# Fitting a nanobody to a bacterial cupin

This site on a bacterial cupin poses a mixed chemical problem. Its strands and loops place aromatic and aliphatic side chains beside acidic groups and exposed backbone, so a binder has to cover greasy surface while accommodating polar atoms.

Target sequence: MRITRKGEFPGFPGSPDNFTGDVTFTDIYMTDEPGRIVGGTVKFSAGARTHWHSHPFGQILIVTEGTGWTQCEGQERVEINEGDIITCPSDIRHWHGATSATGMTHIAVAEGIDGAYADWQEPVTDEQYLN

Starting nanobody: QVQLVESGGGLVQAGDSLRLSCAASGLTASSFEMGWFRQAPGREREFVASIYWTGISTYGTDSVKGRFAISRDNAKNTMYLQMNSLKPEDTAVYYCAAVDFLNNLKDMKYWGQGTQVTVSS

A model of the two together, with the target as the first chain:
């Protein structure tokens, strides 16, 4: 059994290859082989969001603080709030992040296979984000 | 600037052990998964093992499981590959690599120059 104590993880900024704006991973977690679960606690400053991306086996988001937005391709942007649980379907392009006015923190958990967790794609434009 | 520098390669006999090191600089260690790949002459580059900041690791083929052990010293920003019970088929150039967290292992962003490991019969 492995326990990561609060404050042990030093954190790191989200890569500009995958995120727009100020994003911090404050924790990461994963199962050992043969487990395939990977995740992180992700803090988005106001205006920050992921690029468009998809997951081969879907993704679960749990909003732990603040208010954010999410959108599946072909659908309208939706507000998500503290305590909400979002189940993102497999292989559907989506994005998520904070609102333009306030920050947001969520847990994200996904399943990978053979080291493939997500297909990261183009940035979400300001027009798409604010629509 | 990110740099990955391998060391510890050489010529050994079958059954011997070797320890490879990869010193990393210019990166925030907690944000990267690090790994080892190898390429034998006339073959495609092959995934050997990878390791997260947490120490959780993944191994490529069954032929390396139980013989090779990846480890990481976060204070030194250095990754190791302990290779035991070496076989002639382990002969290859071994590359250190790194990729941003949650990116695919095949899409390694940074690469070292490689270190030769030669295992004679």

All structures here are predicted, and the verdicts on binding are computed from them, not measured. Numbering is sequential along each chain and follows no antibody scheme.

Initially, the binder's CDR1 loop lies against target F9 and F12, and CDR2 reaches target M30 and its neighbours. CDR3 touches target F25 and V38 and the loops around D17 and Y117. Each round tests one or more swaps on the running best.

## Round 1: L102G

What happens when L102G removes a leucine side chain from CDR3?

Prediction: The swap is expected to enhance affinity and is carried forward. Binder L102 rests on target strand residues F25 and V38, whereas G102 hydrogen-bonds through its backbone to target Y117 and W120. Glycine may let the main chain approach closely enough to repay the lost packing, which includes binder F101's contact with target M30.

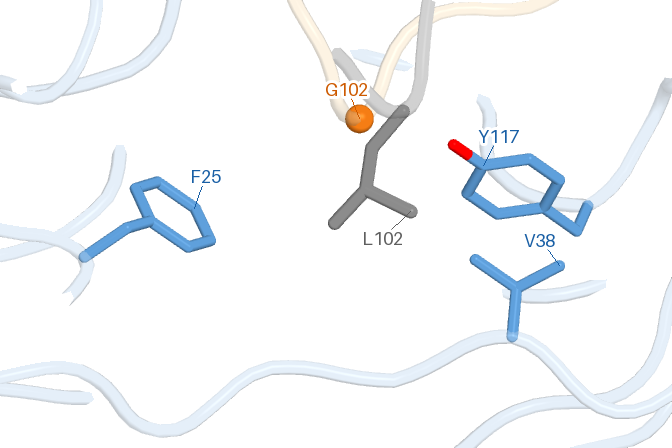
L102G beside target F25, V38 and Y117, with the old side chain gray, the new residue orange and the target blue. In every panel, a dashed line is a polar contact in that particular model; the text counts only contacts that most of the models share.

## Round 2: K109Y

How does K109Y, trading a CDR3 charge for an aromatic ring, affect binding?

Prediction: A large loss is predicted, and K109 stays. The lysine forms a salt bridge with target D17, which neutral tyrosine cannot reproduce. The variant has no reliable modelled pose, so the missing charge pair is a likely explanation only.

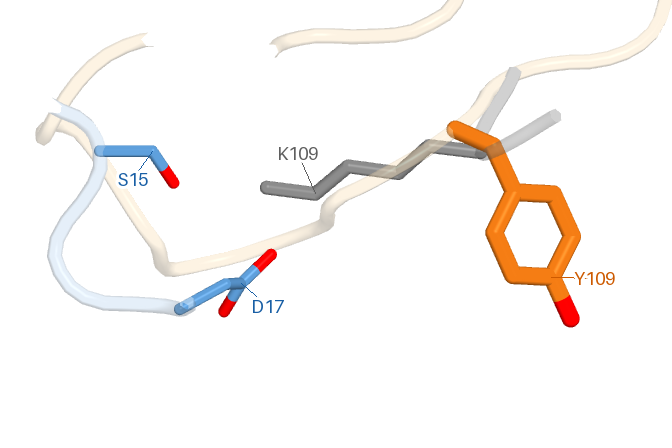
K109Y overlaid on the earlier design's pose, with target S15 and D17.

## Round 3: Y52F

What does removing a CDR2 hydroxyl with Y52F do?

Prediction: Expected affinity is essentially unchanged, and the running best keeps Y52. Either ring lies against target M30. The starting design's hydrogen bond from Y52 to target Y117 is already absent in the running best, which may explain why the hydroxyl matters little.

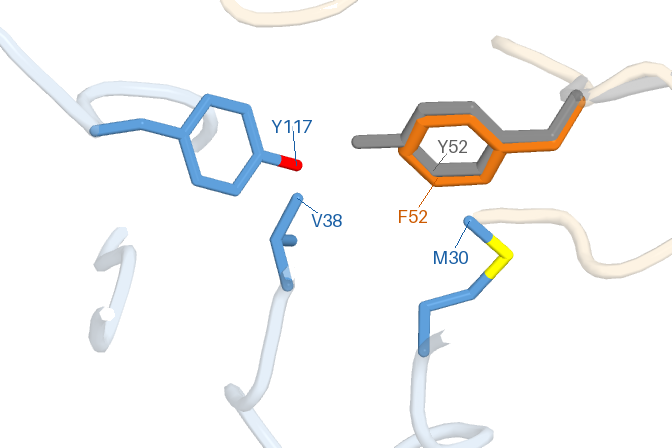
Y52F with target M30, V38 and Y117.

## Round 4: T28I+I56V

What follows from T28I+I56V, which makes CDR1 greasier and shortens a CDR2 side chain?

Prediction: The pair brings a predicted gain, and both swaps are kept. Binder T28 has no stable partner, but isoleucine there meets the nonpolar ring of target P13. Binder V56 retains isoleucine's contacts with target M30 and D32 while giving up R2 and T31. The new packing may help, but neither swap is tested alone, so neither can take the credit.

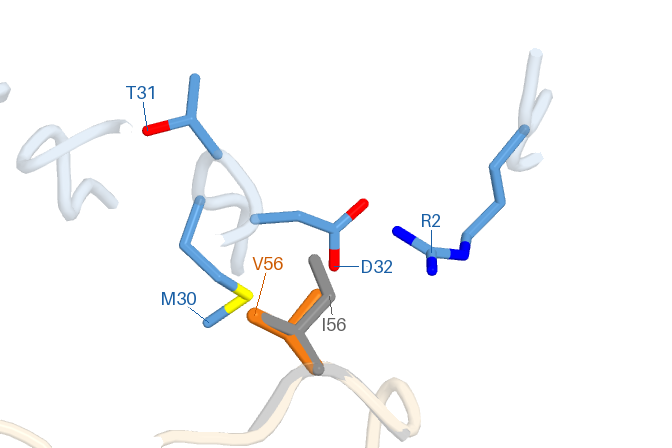
I56V with target R2, M30, T31 and D32.

## Round 5: G102K

How does the design respond when G102K puts a long, charged side chain into CDR3?

Prediction: This is expected to reduce affinity sharply, so G102 remains. Glycine's backbone bonds to target Y117 and W120, while the lysine variant cannot be placed with confidence. Since leucine also does less well than glycine, a large side chain probably hinders close approach, and a charge near hydrophobic strands may add to the cost.

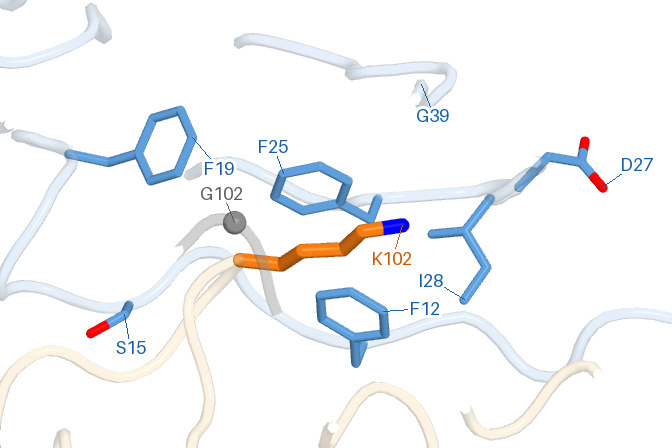
G102K overlaid on the earlier design's pose, with target residues including F12, F19, F25 and I28.

## Round 6: N104Y

What is the effect of N104Y, which replaces a CDR3 amide with a phenol?

Prediction: The result is a predicted loss, and N104 is retained. Both residues touch target A116, but only asparagine hydrogen-bonds to the backbone of target Y117 and A118. Nearby, binder D100, G102 and N103 lose their contacts with target S15, W120 and N18, respectively. New contacts from binder W53, G55 and F101 to target E8, R2 and Y117 apparently fail to offset the disturbed polar network.

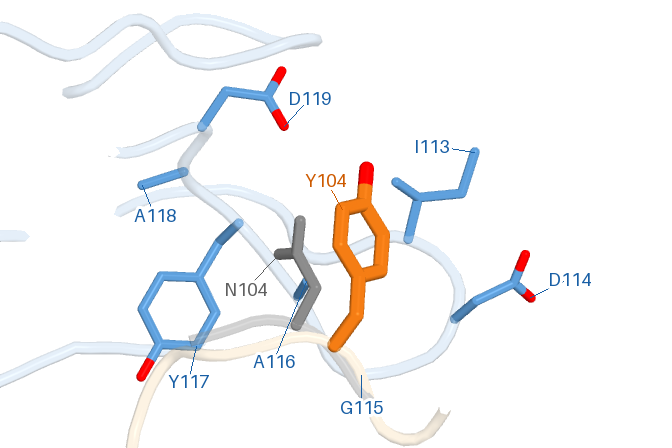
N104Y with the target segment from I113 to D119.

## Round 7: T58R+N104I

Where does T58R+N104I lead, with a new charge in CDR2 and a branched hydrocarbon in CDR3?

Prediction: Modelled affinity falls steeply, and neither swap is adopted. In the running best, binder T58 only grazes target E33, while N104 bonds to the backbone of target Y117 and A118. No dependable pose emerges for the variant. Isoleucine lacks the amide for those bonds, but the arginine could also be responsible.

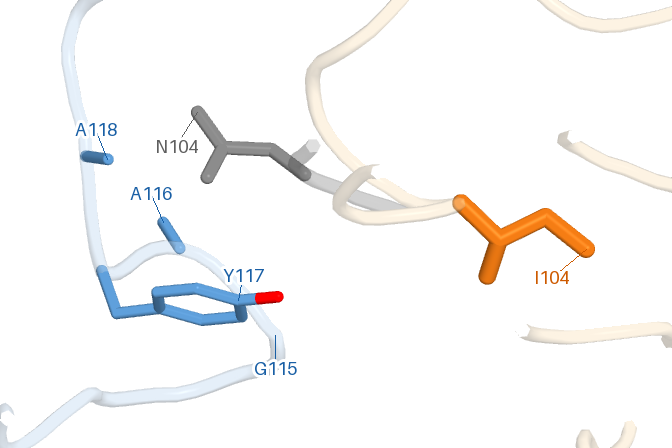
N104I overlaid on the earlier design's pose, with target G115, A116, Y117 and A118.

## Round 8: S31F

What happens when S31F installs an aromatic ring in CDR1?

Prediction: The swap is expected to reduce affinity greatly and is set aside. Binder S31 sits against target F12. Neighbouring rings can stack if they have room, but this variant yields no trustworthy pose, suggesting that the space suits only a small residue.

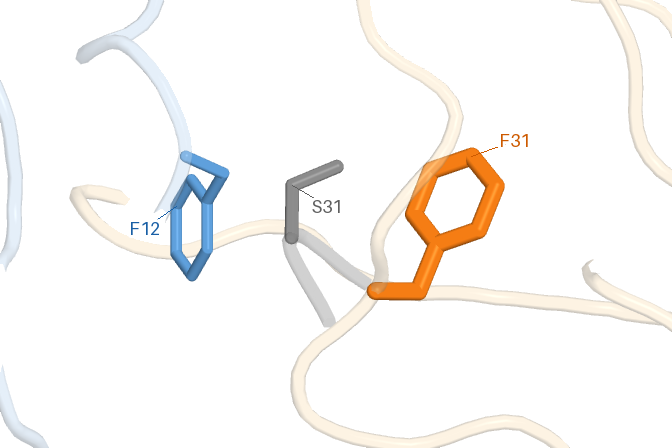
S31F with target F12.

## Round 9: S31P

How does proline fare at the same position, in S31P?

Prediction: A large predicted loss leaves the running best as it is. Serine's contact with target F12 gives way to an uncertain binding arrangement. Proline is compact, but it restricts the backbone and removes an amide hydrogen, either of which could distort CDR1.

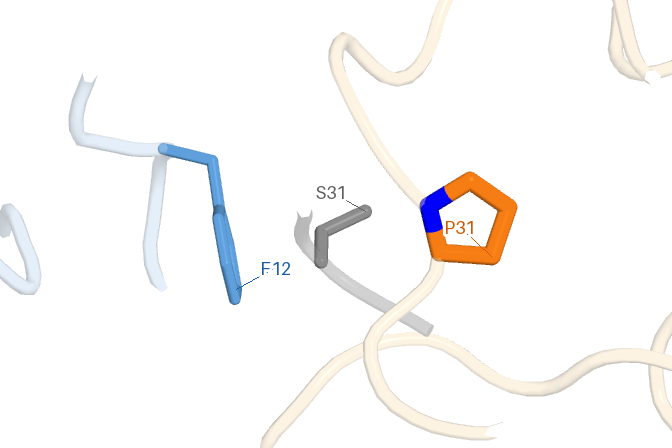
S31P with target F12.

## Round 10: S31A

What comes of S31A, which removes that serine's hydroxyl?

Prediction: Alanine is expected to enhance affinity and joins the running best. It touches target F12 as serine does, and binder N103 loses its hydrogen bond to target N18, so the contacts alone do not explain the gain. Plausibly, a methyl group suits the nonpolar ring without phenylalanine's bulk or proline's constraint.

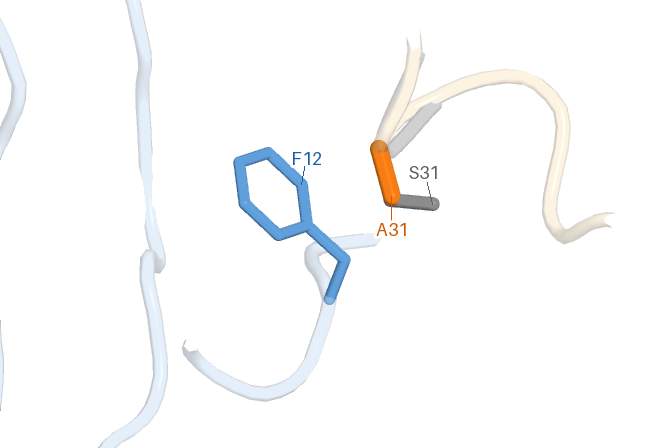
S31A with target F12.

## Round 11: L105V

Does shortening a CDR3 side chain with L105V alter binding?

Prediction: Computed affinity holds about level, and L105 stays. Both residues lie against target G115 and share a backbone-to-backbone hydrogen bond with it. An interaction made through the main chain may be indifferent to this modest change in shape.

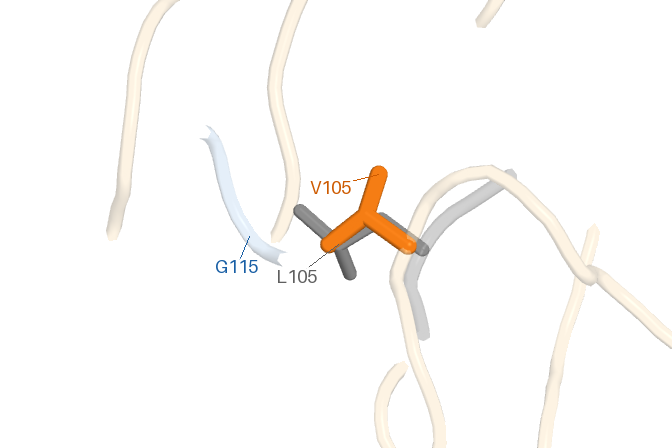
L105V with target G115.

## Round 12: D100Y

What results when D100Y exchanges a CDR3 acid for tyrosine?

Prediction: A gain is predicted, and Y100 is carried forward. Binder D100 touches target S15 but lies near the like-charged D17. Tyrosine keeps the S15 contact, adds packing against target F12 and hydrogen-bonds to the backbone of target P13. Binder N103 also regains its bond to target N18. Both the added contacts and relief from repulsion probably contribute.

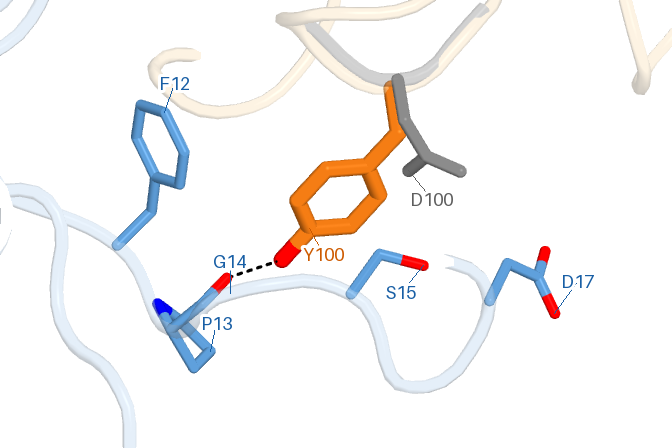
D100Y with target F12, P13, G14, S15 and D17.

## Round 13: S30G

What does S30G, deleting a small CDR1 side chain, do to the interface?

Prediction: Glycine is expected to reduce affinity, so S30 remains. Serine nestles against target F9 and P10 and hydrogen-bonds to the backbone of target G11. Glycine merely brushes target F9, F12 and I28, suggesting that the loop loses an anchor.

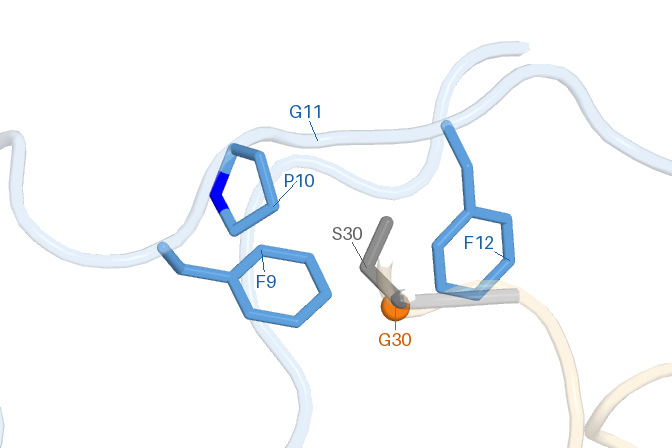
S30G with target F9, P10, G11 and F12.

## Round 14: Y100K

How does Y100K fare, placing a positive CDR3 charge in the neighbourhood of target D17?

Prediction: It gives a predicted loss, and the running best keeps Y100. Lysine still touches target S15 but lacks tyrosine's contacts with target F12 and P13. It forms no salt bridge to D17, and binder K109 loses its own. Tyrosine's advantage therefore seems to go beyond removing a negative charge.

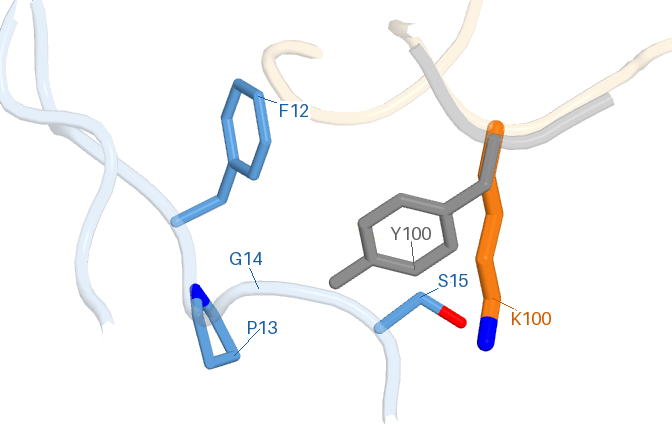
Y100K with target F12, P13, G14 and S15.

## Round 15: V56Y

What follows when V56Y enlarges a CDR2 side chain?

Prediction: Expected affinity drops, and V56 stays. Valine touches target M30 and D32, while tyrosine also reaches target R2 and T31 and hydrogen-bonds to the M30 backbone. These extra contacts do not explain the loss. Strain or the cost of stripping water from polar groups might outweigh them.

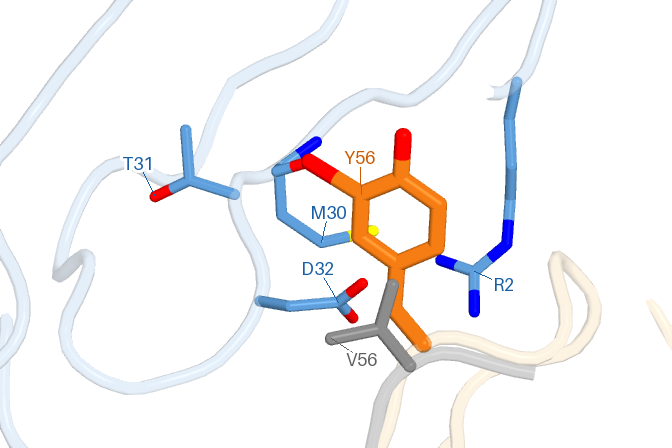
V56Y with target R2, M30, T31 and D32.

## What this target wants

The overall best design carries T28I+S31A+I56V+D100Y+L102G, a large predicted gain in affinity over the start, with a confidently modelled interface.

Final nanobody: QVQLVESGGGLVQAGDSLRLSCAASGLIASAFEMGWFRQAPGREREFVASIYWTGVSTYGTDSVKGRFAISRDNAKNTMYLQMNSLKPEDTAVYYCAAVYFGNNLKDMKYWGQGTQVTVSS

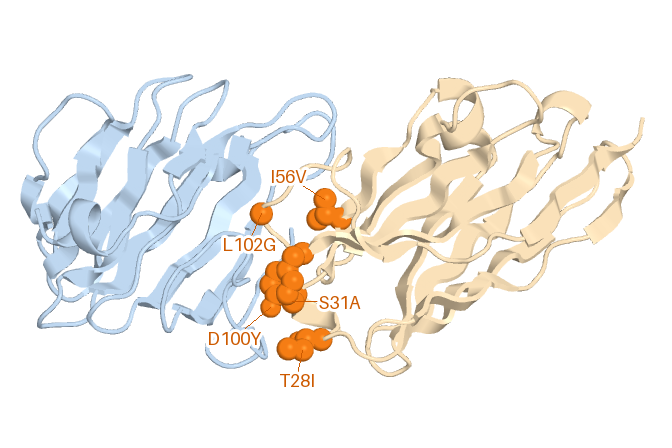
The final complex, with the target pale blue, the binder pale orange and side chains that differ from the start as orange spheres.

In CDR3, the predictions favor tyrosine at 100 against target F12 and P13, glycine at 102 for backbone bonding to W120, asparagine at 104 for the Y117 and A118 backbone, and lysine at 109 opposite D17. Binder F101, never varied, covers the hydrophobic patch of target F12, F25, I28 and V38. Position 105 accepts leucine or valine.

In CDR1, they favor hydrogen-bonding serine at 30 and small, nonpolar alanine at 31. In CDR2, tyrosine or phenylalanine at 52 covers target M30, and the untested W53 rests on target F9 and P10. Binder I28 and V56 are supported as a pair.

The predictions argue against bulky residues at binder positions 31 and 102, proline at 31, glycine at 30, tyrosine at 56, and aspartate or lysine at 100. They also discourage trading the polar partnerships of N104 and K109 for greasier side chains.